Interviewer: The target is a transcriptional regulator from Gammaproteobacteria, and the starting design is a 79-residue minibinder.

Target: MIENDSVTRFIKLYGDVYRCLHASWDKHENYPSAESQAVMNHLLLAGPLTISEAARHFDRAQSAMSELIDRLQAHGLVTRIKDERDRRRTLIWLTEQGRQMQQRLQEVLNRELLRQSLQQLPEAQQQQLFGSMEALVVAAQTILSQQRKHHHE

Starting design: MSLWERFFELADQLARVNAQMQQLEAQAAAFRRRARGRVSREFREYAERLFARRMRRLVREMDRLAAEYNEVDRQLDEQ

Modelled complex:
Amino acid sequence: MIENDSVTRFIKLYGDVYRCLHASWDKHENYPSAESQAVMNHLLLAGPLTISEAARHFDRAQSAMSELIDRLQAHGLVTRIKDERDRRRTLIWLTEQGRQMQQRLQEVLNRELLRQSLQQLPEAQQQQLFGSMEALVVAAQTILSQQRKHHHE
Amino acid sequence: MSLWERFFELADQLARVNAQMQQLEAQAAAFRRRARGRVSREFREYAERLFARRMRRLVREMDRLAAEYNEVDRQLDEQ
């Protein structure tokens, strides 16, 4: 028997939904490490860089950065290209797959998985879910508003 | 603190550190744009090192938080 504890049940359900649908980390898909994500984000913002330039930006030894870039390249997330102005230089560039991965990692929820999951529910059940969630939000907002009025008095 | 409370605290901390890394990148880009032709090479190199050290601290914090997040996630799977 639930300990008269709809709060405990809600926390579990909310947590389960969050863990299933959270976009920023998926240990089962071999998602990039935090450092790798930061490097990919920097490439997205700053454009192609040499390994030396990337190492300086992240205060890392050049050998450590090179190893990280090798891992990203092995996963198809970055590529190496020759600098047309100096062919002795190799530039690191974010691939299209890497760009898409970085965008997905910044989303709060995995939007595609959410869409597919909702589609498994009958339409009436989807509407009931949305209505109940809206009602809970309104109830919480009402309580918060009443708390502010109480503190004024 | 319950396991669920710890889980959501970690998720929030990860989001905050990620936002700080995004903000730091924007600050570094703005500095490079505004400082072009206005500051010495030595000052520019100093500022770039300062940005890099701050970024490394944020990345290390993100790695630590991610490790804790994954451990708590594993424990929640065992409930």

How does the binder sit?

Designer: It lays two helices across the target. At one end, its W4, F7 and F8 cover the target helix bearing Y18 and R19, while its D73 and D77 form salt bridges with target R19 and K27. Farther along, its V59 and M62 meet target E35 and A34, and its E25 hydrogen-bonds to target H42 and H57. Every structure and outcome here is computed, not measured.

Interviewer: What does the first mutation, F43R, do?

Designer: Binder F43, in helix 2, has no stable contact with the target. The variant is predicted to bind better and becomes the parent, the design that further mutations build on. Arginine makes no stable contact either, so the interface doesn't explain the gain.

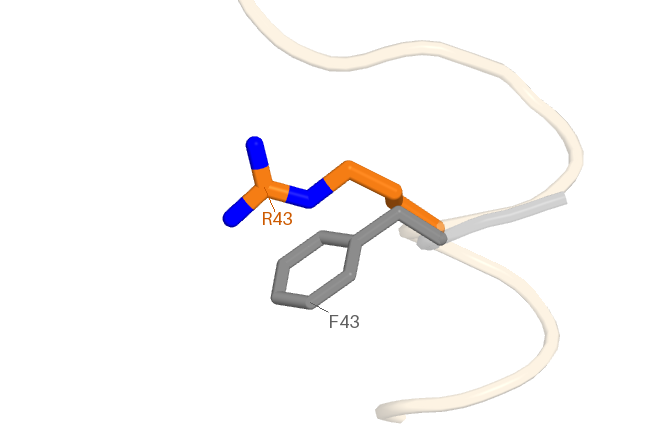
F43R, with the old side chain gray and the new one orange; target residues, blue in close-ups, are too distant to appear. In every panel, a dashed line is a polar contact in that particular model; only those that persist from model to model count as bonds in the text.

Interviewer: And R53H/R56N?

Designer: Binder R53 grazes target D59, and R56 lies against target D59 and R60. Predicted binding is about the same, so the parent stays. N56 hydrogen-bonds to target R60 and the F58 backbone, and a pairing of like charges disappears, but lost contacts at binder A52 may offset that.

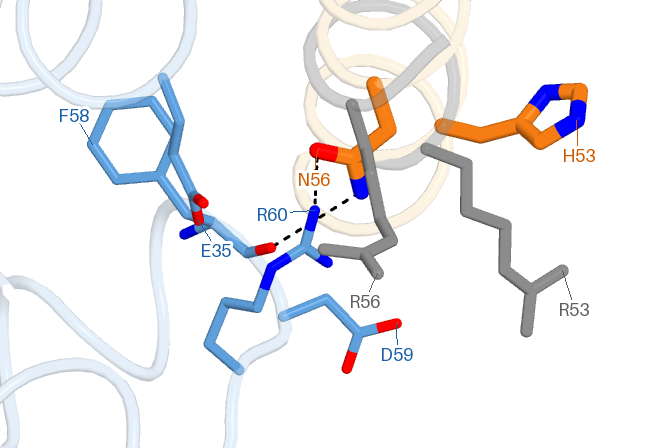
R53H/R56N near target F58, D59 and R60.

Interviewer: What about F8S/D77T?

Designer: Binder F8 rests on target Y14 and Y18, and D77 pairs with target R19 and K27. The variant is predicted to bind far worse and cannot be placed reliably. Losing the aromatic packing, the salt bridges or both could be responsible.

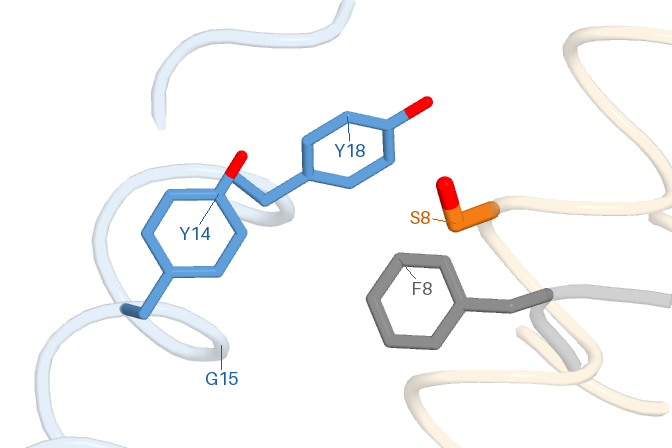
F8S beside target Y14, G15 and Y18.

Interviewer: How does V59I fare?

Designer: Binder V59 touches target E35. Expected affinity hardly moves, and the mutation is set aside. The larger isoleucine also reaches target A34 and A38, but binder M21 loses A38, suggesting one contact is traded for another.

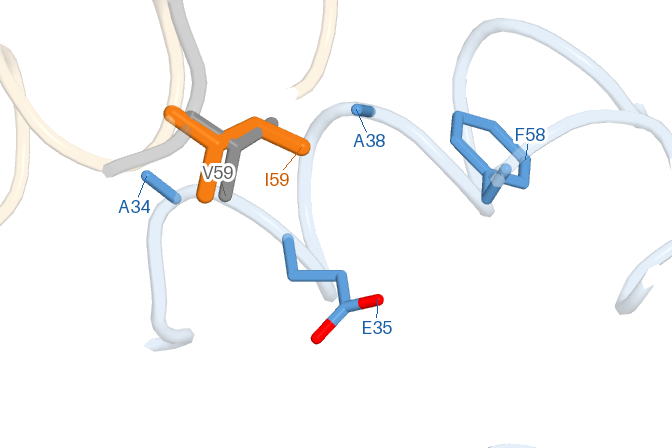
V59I among target A34, E35, A38 and F58.

Interviewer: What happens with R53M/L76Q?

Designer: Binder R53 only brushes target D59, while L76 lies against target R19. The modelled interface deteriorates sharply, leaving no dependable pose. Position 53 tolerates histidine in the earlier pair, so suspicion falls on L76Q.

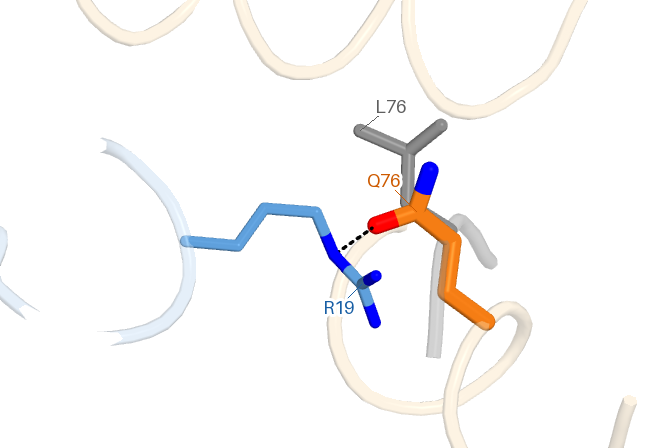
L76Q beside target R19.

Interviewer: And L76E alone?

Designer: This step replaces the same leucine against target R19. It is expected to reduce affinity greatly, and no clear binding mode emerges. Glutamate might seem a natural partner for arginine, but arginine also has a hydrocarbon stem, and leucine probably supplies nonpolar packing against it.

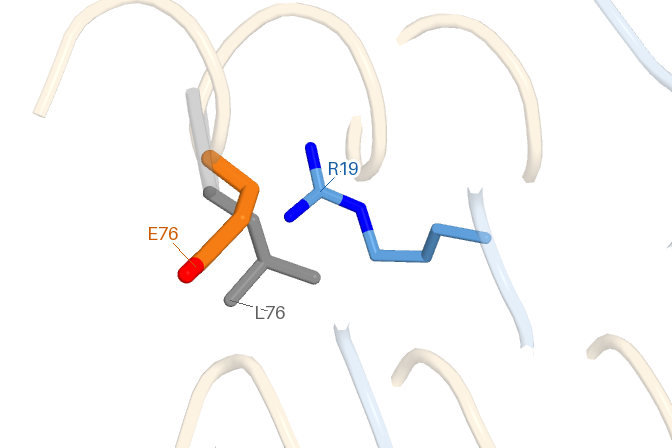
L76E laid onto the parent's pose, beside target R19.

Interviewer: What does R56K/D77Y do?

Designer: Binder R56 meets target D59 and R60, and D77 bridges to target R19 and K27. By the model, this variant is far less likely to bind, and its position is uncertain. Lysine preserves the charge at 56, making the lost acid at 77 the likelier cause.

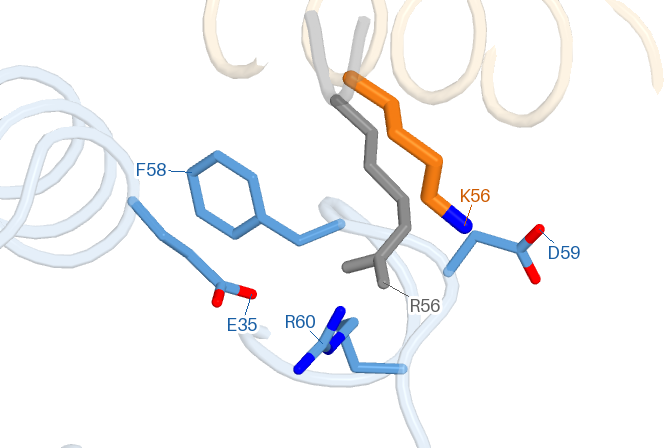
R56K near target F58, D59 and R60.

Interviewer: How about F8H/D63L/A66H/L76P?

Designer: Binder F8 contacts target Y14 and Y18, D63 hydrogen-bonds to the target's A34 backbone, and A66 and L76 touch target W25 and R19, respectively. Predicted binding falls steeply, with no trustworthy pose. Proline may disrupt helix 2 as well as removing the leucine, but any of the four could contribute.

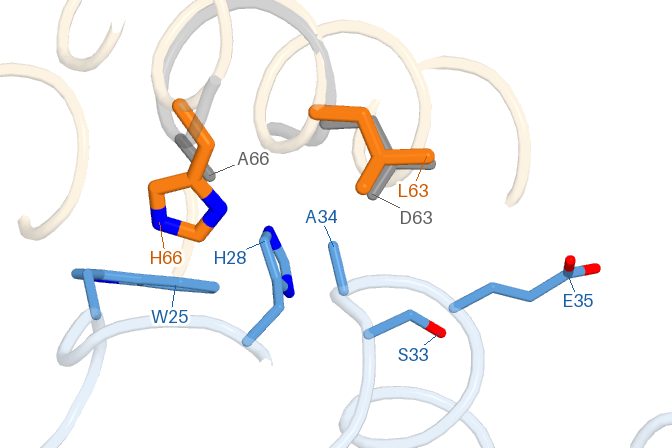
D63L/A66H laid onto the parent's pose, near target W25 and A34.

Interviewer: And V59I/M62L/A66V/N70H?

Designer: Binder V59, M62 and A66 touch target E35, A34 and W25, respectively, and N70 skims that tryptophan. The result is level with the parent, which is retained. The nonpolar replacements keep their partners, I59 adds target A34 and A38, and H70 meets target W25 and K27. This face seems to accept conservative swaps.

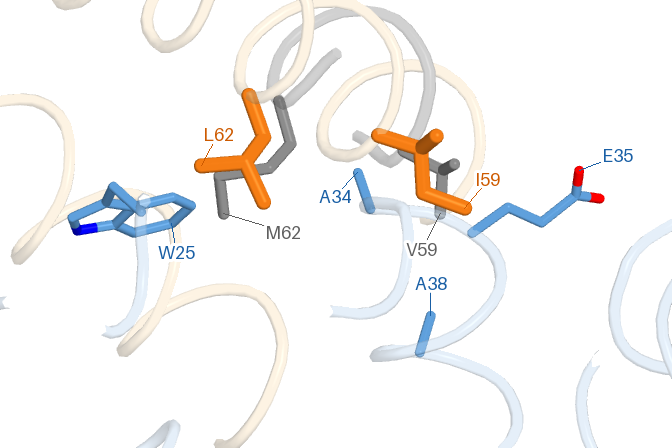
V59I/M62L near target W25, A34, E35 and A38.

Interviewer: What comes of Q22A/L76N?

Designer: Binder Q22 hydrogen-bonds to target N41, and L76 covers target R19. The pair is predicted to bind much worse, without a reliable placement. That fits a need for leucine's packing at 76, though Q22A may add to the damage.

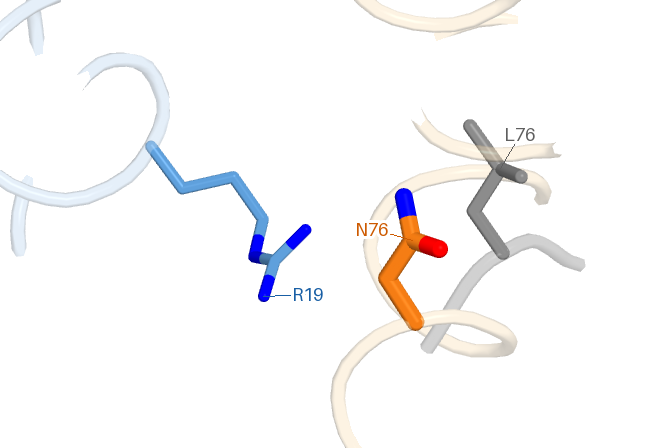
L76N beside target R19.

Interviewer: What about F7Q/F8Y/Q22E/D77A?

Designer: Binder F7 and F8 together cover target Y14, Y18 and R19, Q22 bonds to target N41, and D77 pairs with target R19 and K27. Expected affinity drops heavily, and no convincing pose remains. Disturbing the aromatic patch and salt bridges together is a plausible cause, but the effects can't be separated.

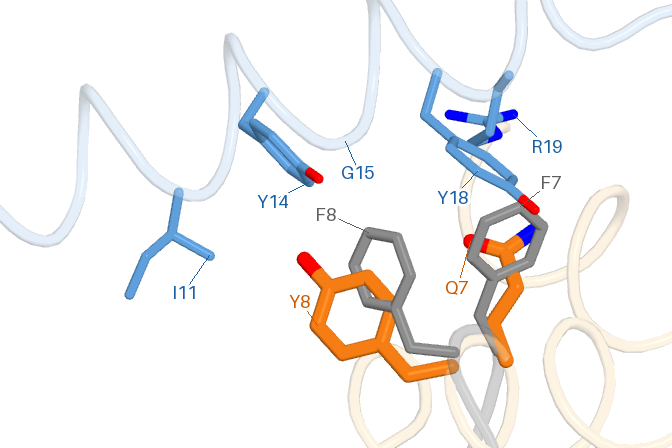
F7Q/F8Y laid onto the parent's pose, near target Y14, Y18 and R19.

Interviewer: How does Q22L/A66E fare?

Designer: Binder Q22 has that bond to target N41, and A66 sits against target W25. The modelled interface improves, making this the new parent. L22 packs against target N41 and Q106, while E66 only grazes target A34 and Q37. Leucine's packing may outweigh a hydrogen bond that water could also supply, though neither mutation is tested alone.

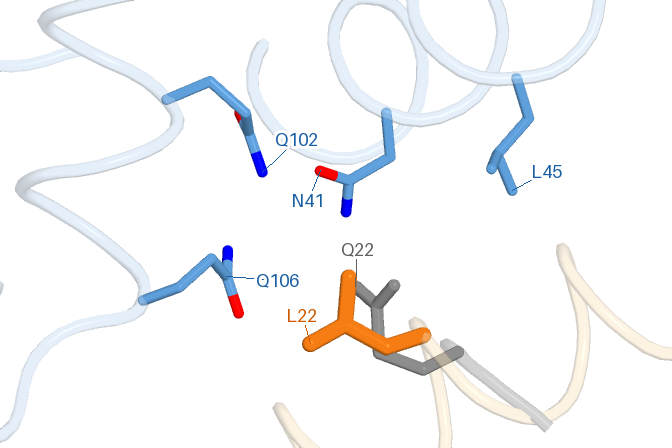
Q22L among target N41, L45, Q102 and Q106.

Interviewer: And D73L/L76Y?

Designer: Both binder residues hold target R19, D73 through a salt bridge and a backbone hydrogen bond, L76 through packing. The variant is far less likely to bind, by the model, which finds no firm placement. Losing the charge or crowding the arginine with tyrosine could explain it.

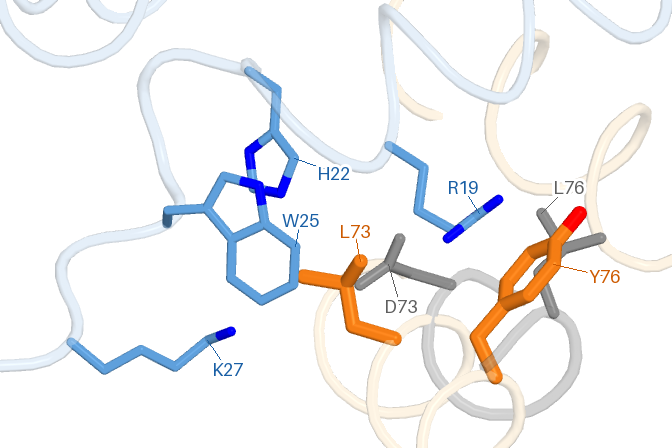
D73L/L76Y near target R19, H22, W25 and K27.

Interviewer: What happens with A15R/Y69M?

Designer: Binder A15 has no lasting target contact, and Y69 just brushes target Y18. This step is expected to enhance affinity, and both mutations carry forward. R15 hydrogen-bonds to target Y18 and touches V108, while M69 settles against target H22 and W25. Arginine's reach and methionine's flexibility may each help. Binder E66 and N70 also gain hydrogen bonds to target Q37 and W25, respectively.

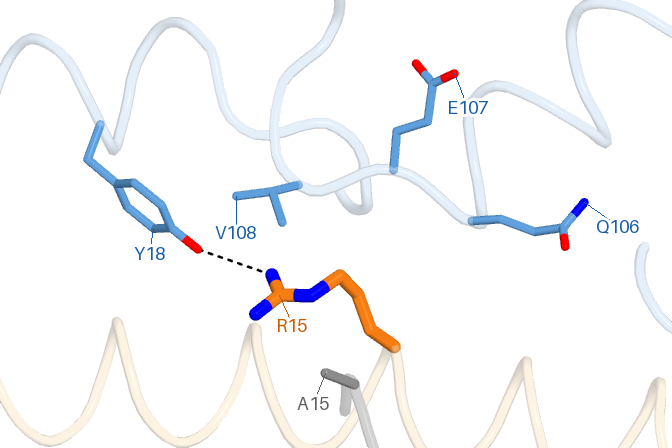
A15R near target Y18 and V108.

Interviewer: What does W4L/V59I/M62L/N70F do?

Designer: Binder W4 covers target G15 and R19, V59 and M62 gather around target A34, and N70 bonds to target W25. The variant is predicted to bind better and becomes the parent. L4 keeps only target G15, I59 adds target A38, and L62 stays on A34. F70 lies against target W25 and Y31, and binder E66 gains a hydrogen bond to that tyrosine. Since earlier steps with V59I and M62L bring no gain, aromatic packing at 70 is an appealing explanation, but it isn't isolated.

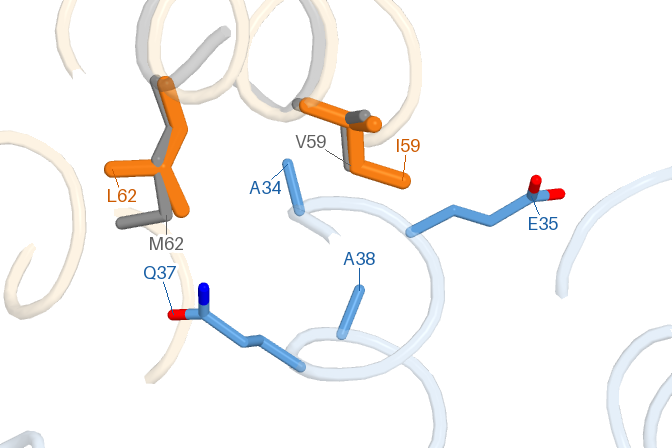
V59I/M62L near target A34, E35, Q37 and A38.

Interviewer: How about Y46R?

Designer: Binder Y46 makes no consistent contact with the target. Predicted binding is essentially unchanged, so the parent stands. Arginine finds no partner either, probably because the position lies outside the interface.

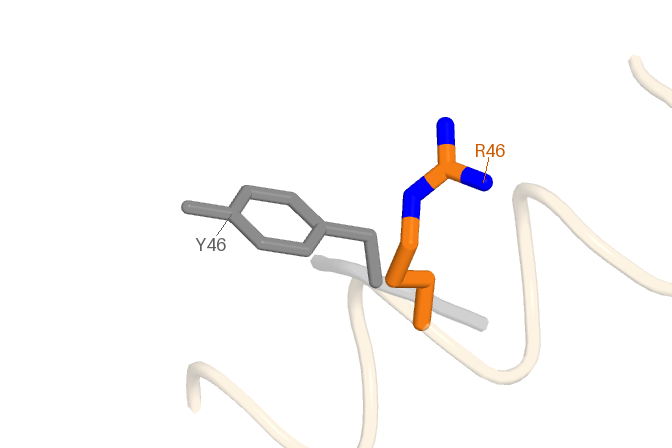
Y46R, with no target residue near enough to show.

Interviewer: And A26I?

Designer: Binder A26 lightly touches target L45. The modelled interface is no better or worse, and alanine stays. Isoleucine also only skims that leucine, so its bulk apparently adds little packing.

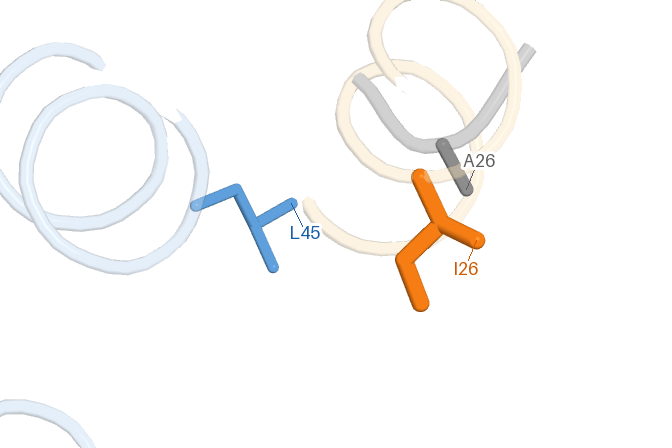
A26I beside target L45.

Interviewer: What comes of A29V/R32Q?

Designer: Binder A29 has no regular partner, and R32 hydrogen-bonds to target H57. Expected affinity stays about level, and the parent is kept. V29 brushes target H42, L45 and A46, while Q32 preserves the hydrogen bond, suggesting that it needs no positive charge.

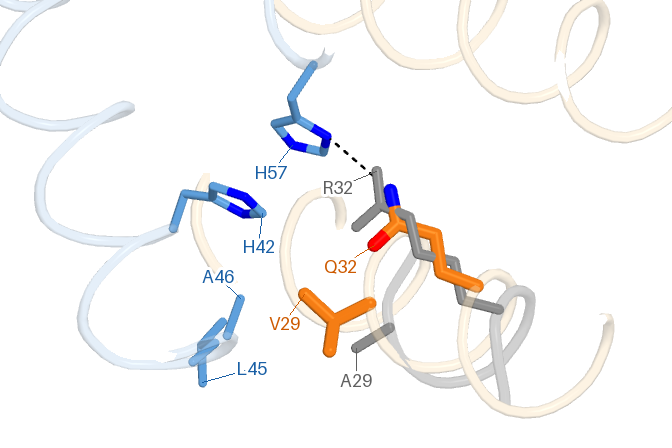
A29V/R32Q near target H42, L45, A46 and H57.

Interviewer: Which design is best overall?

Designer: The one carrying W4L/A15R/Q22L/F43R/V59I/M62L/A66E/Y69M/N70F. It is predicted to bind far better than the start, with a confidently modelled interface.

Final design: MSLLERFFELADQLRRVNAQMLQLEAQAAAFRRRARGRVSRERREYAERLFARRMRRLIRELDRLEAEMFEVDRQLDEQ

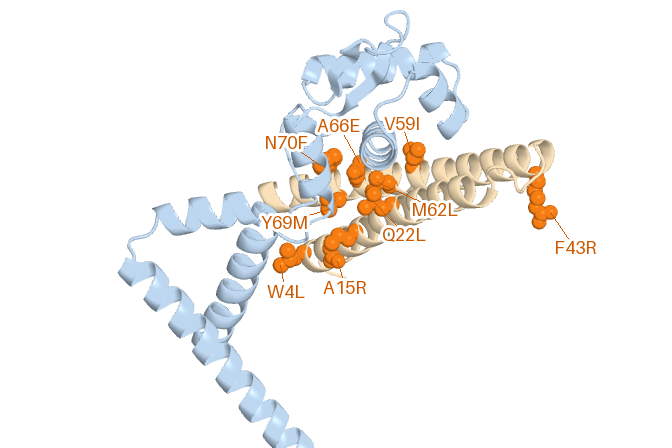
The final complex, with the target pale blue, the binder pale orange and side chains that differ from the start as orange spheres.

Interviewer: So what does this target want from a binder?

Designer: The predictions favor surrounding target R19 and K27 with acids at binder 73 and 77, leucine at 76 against the arginine, and phenylalanines at 7 and 8 over target Y18. Every variant that disturbs this group is predicted to bind far worse, although only L76E is tested singly.

Elsewhere they favor aliphatic side chains at binder 59 and 62 near target A34, and retain hydrogen-bonding groups at 25 and 32 for target H57. The improving combinations bring leucine at 22 against target N41, arginine at 15 toward target V108, glutamate at 66 for target Y31 and Q37, and phenylalanine at 70 against target W25 and Y31.

Extra bulk at binder 26 or 29 brings no predicted benefit. The changes to avoid are replacing L76, especially with a polar residue, and stripping away the acids and phenylalanines around it.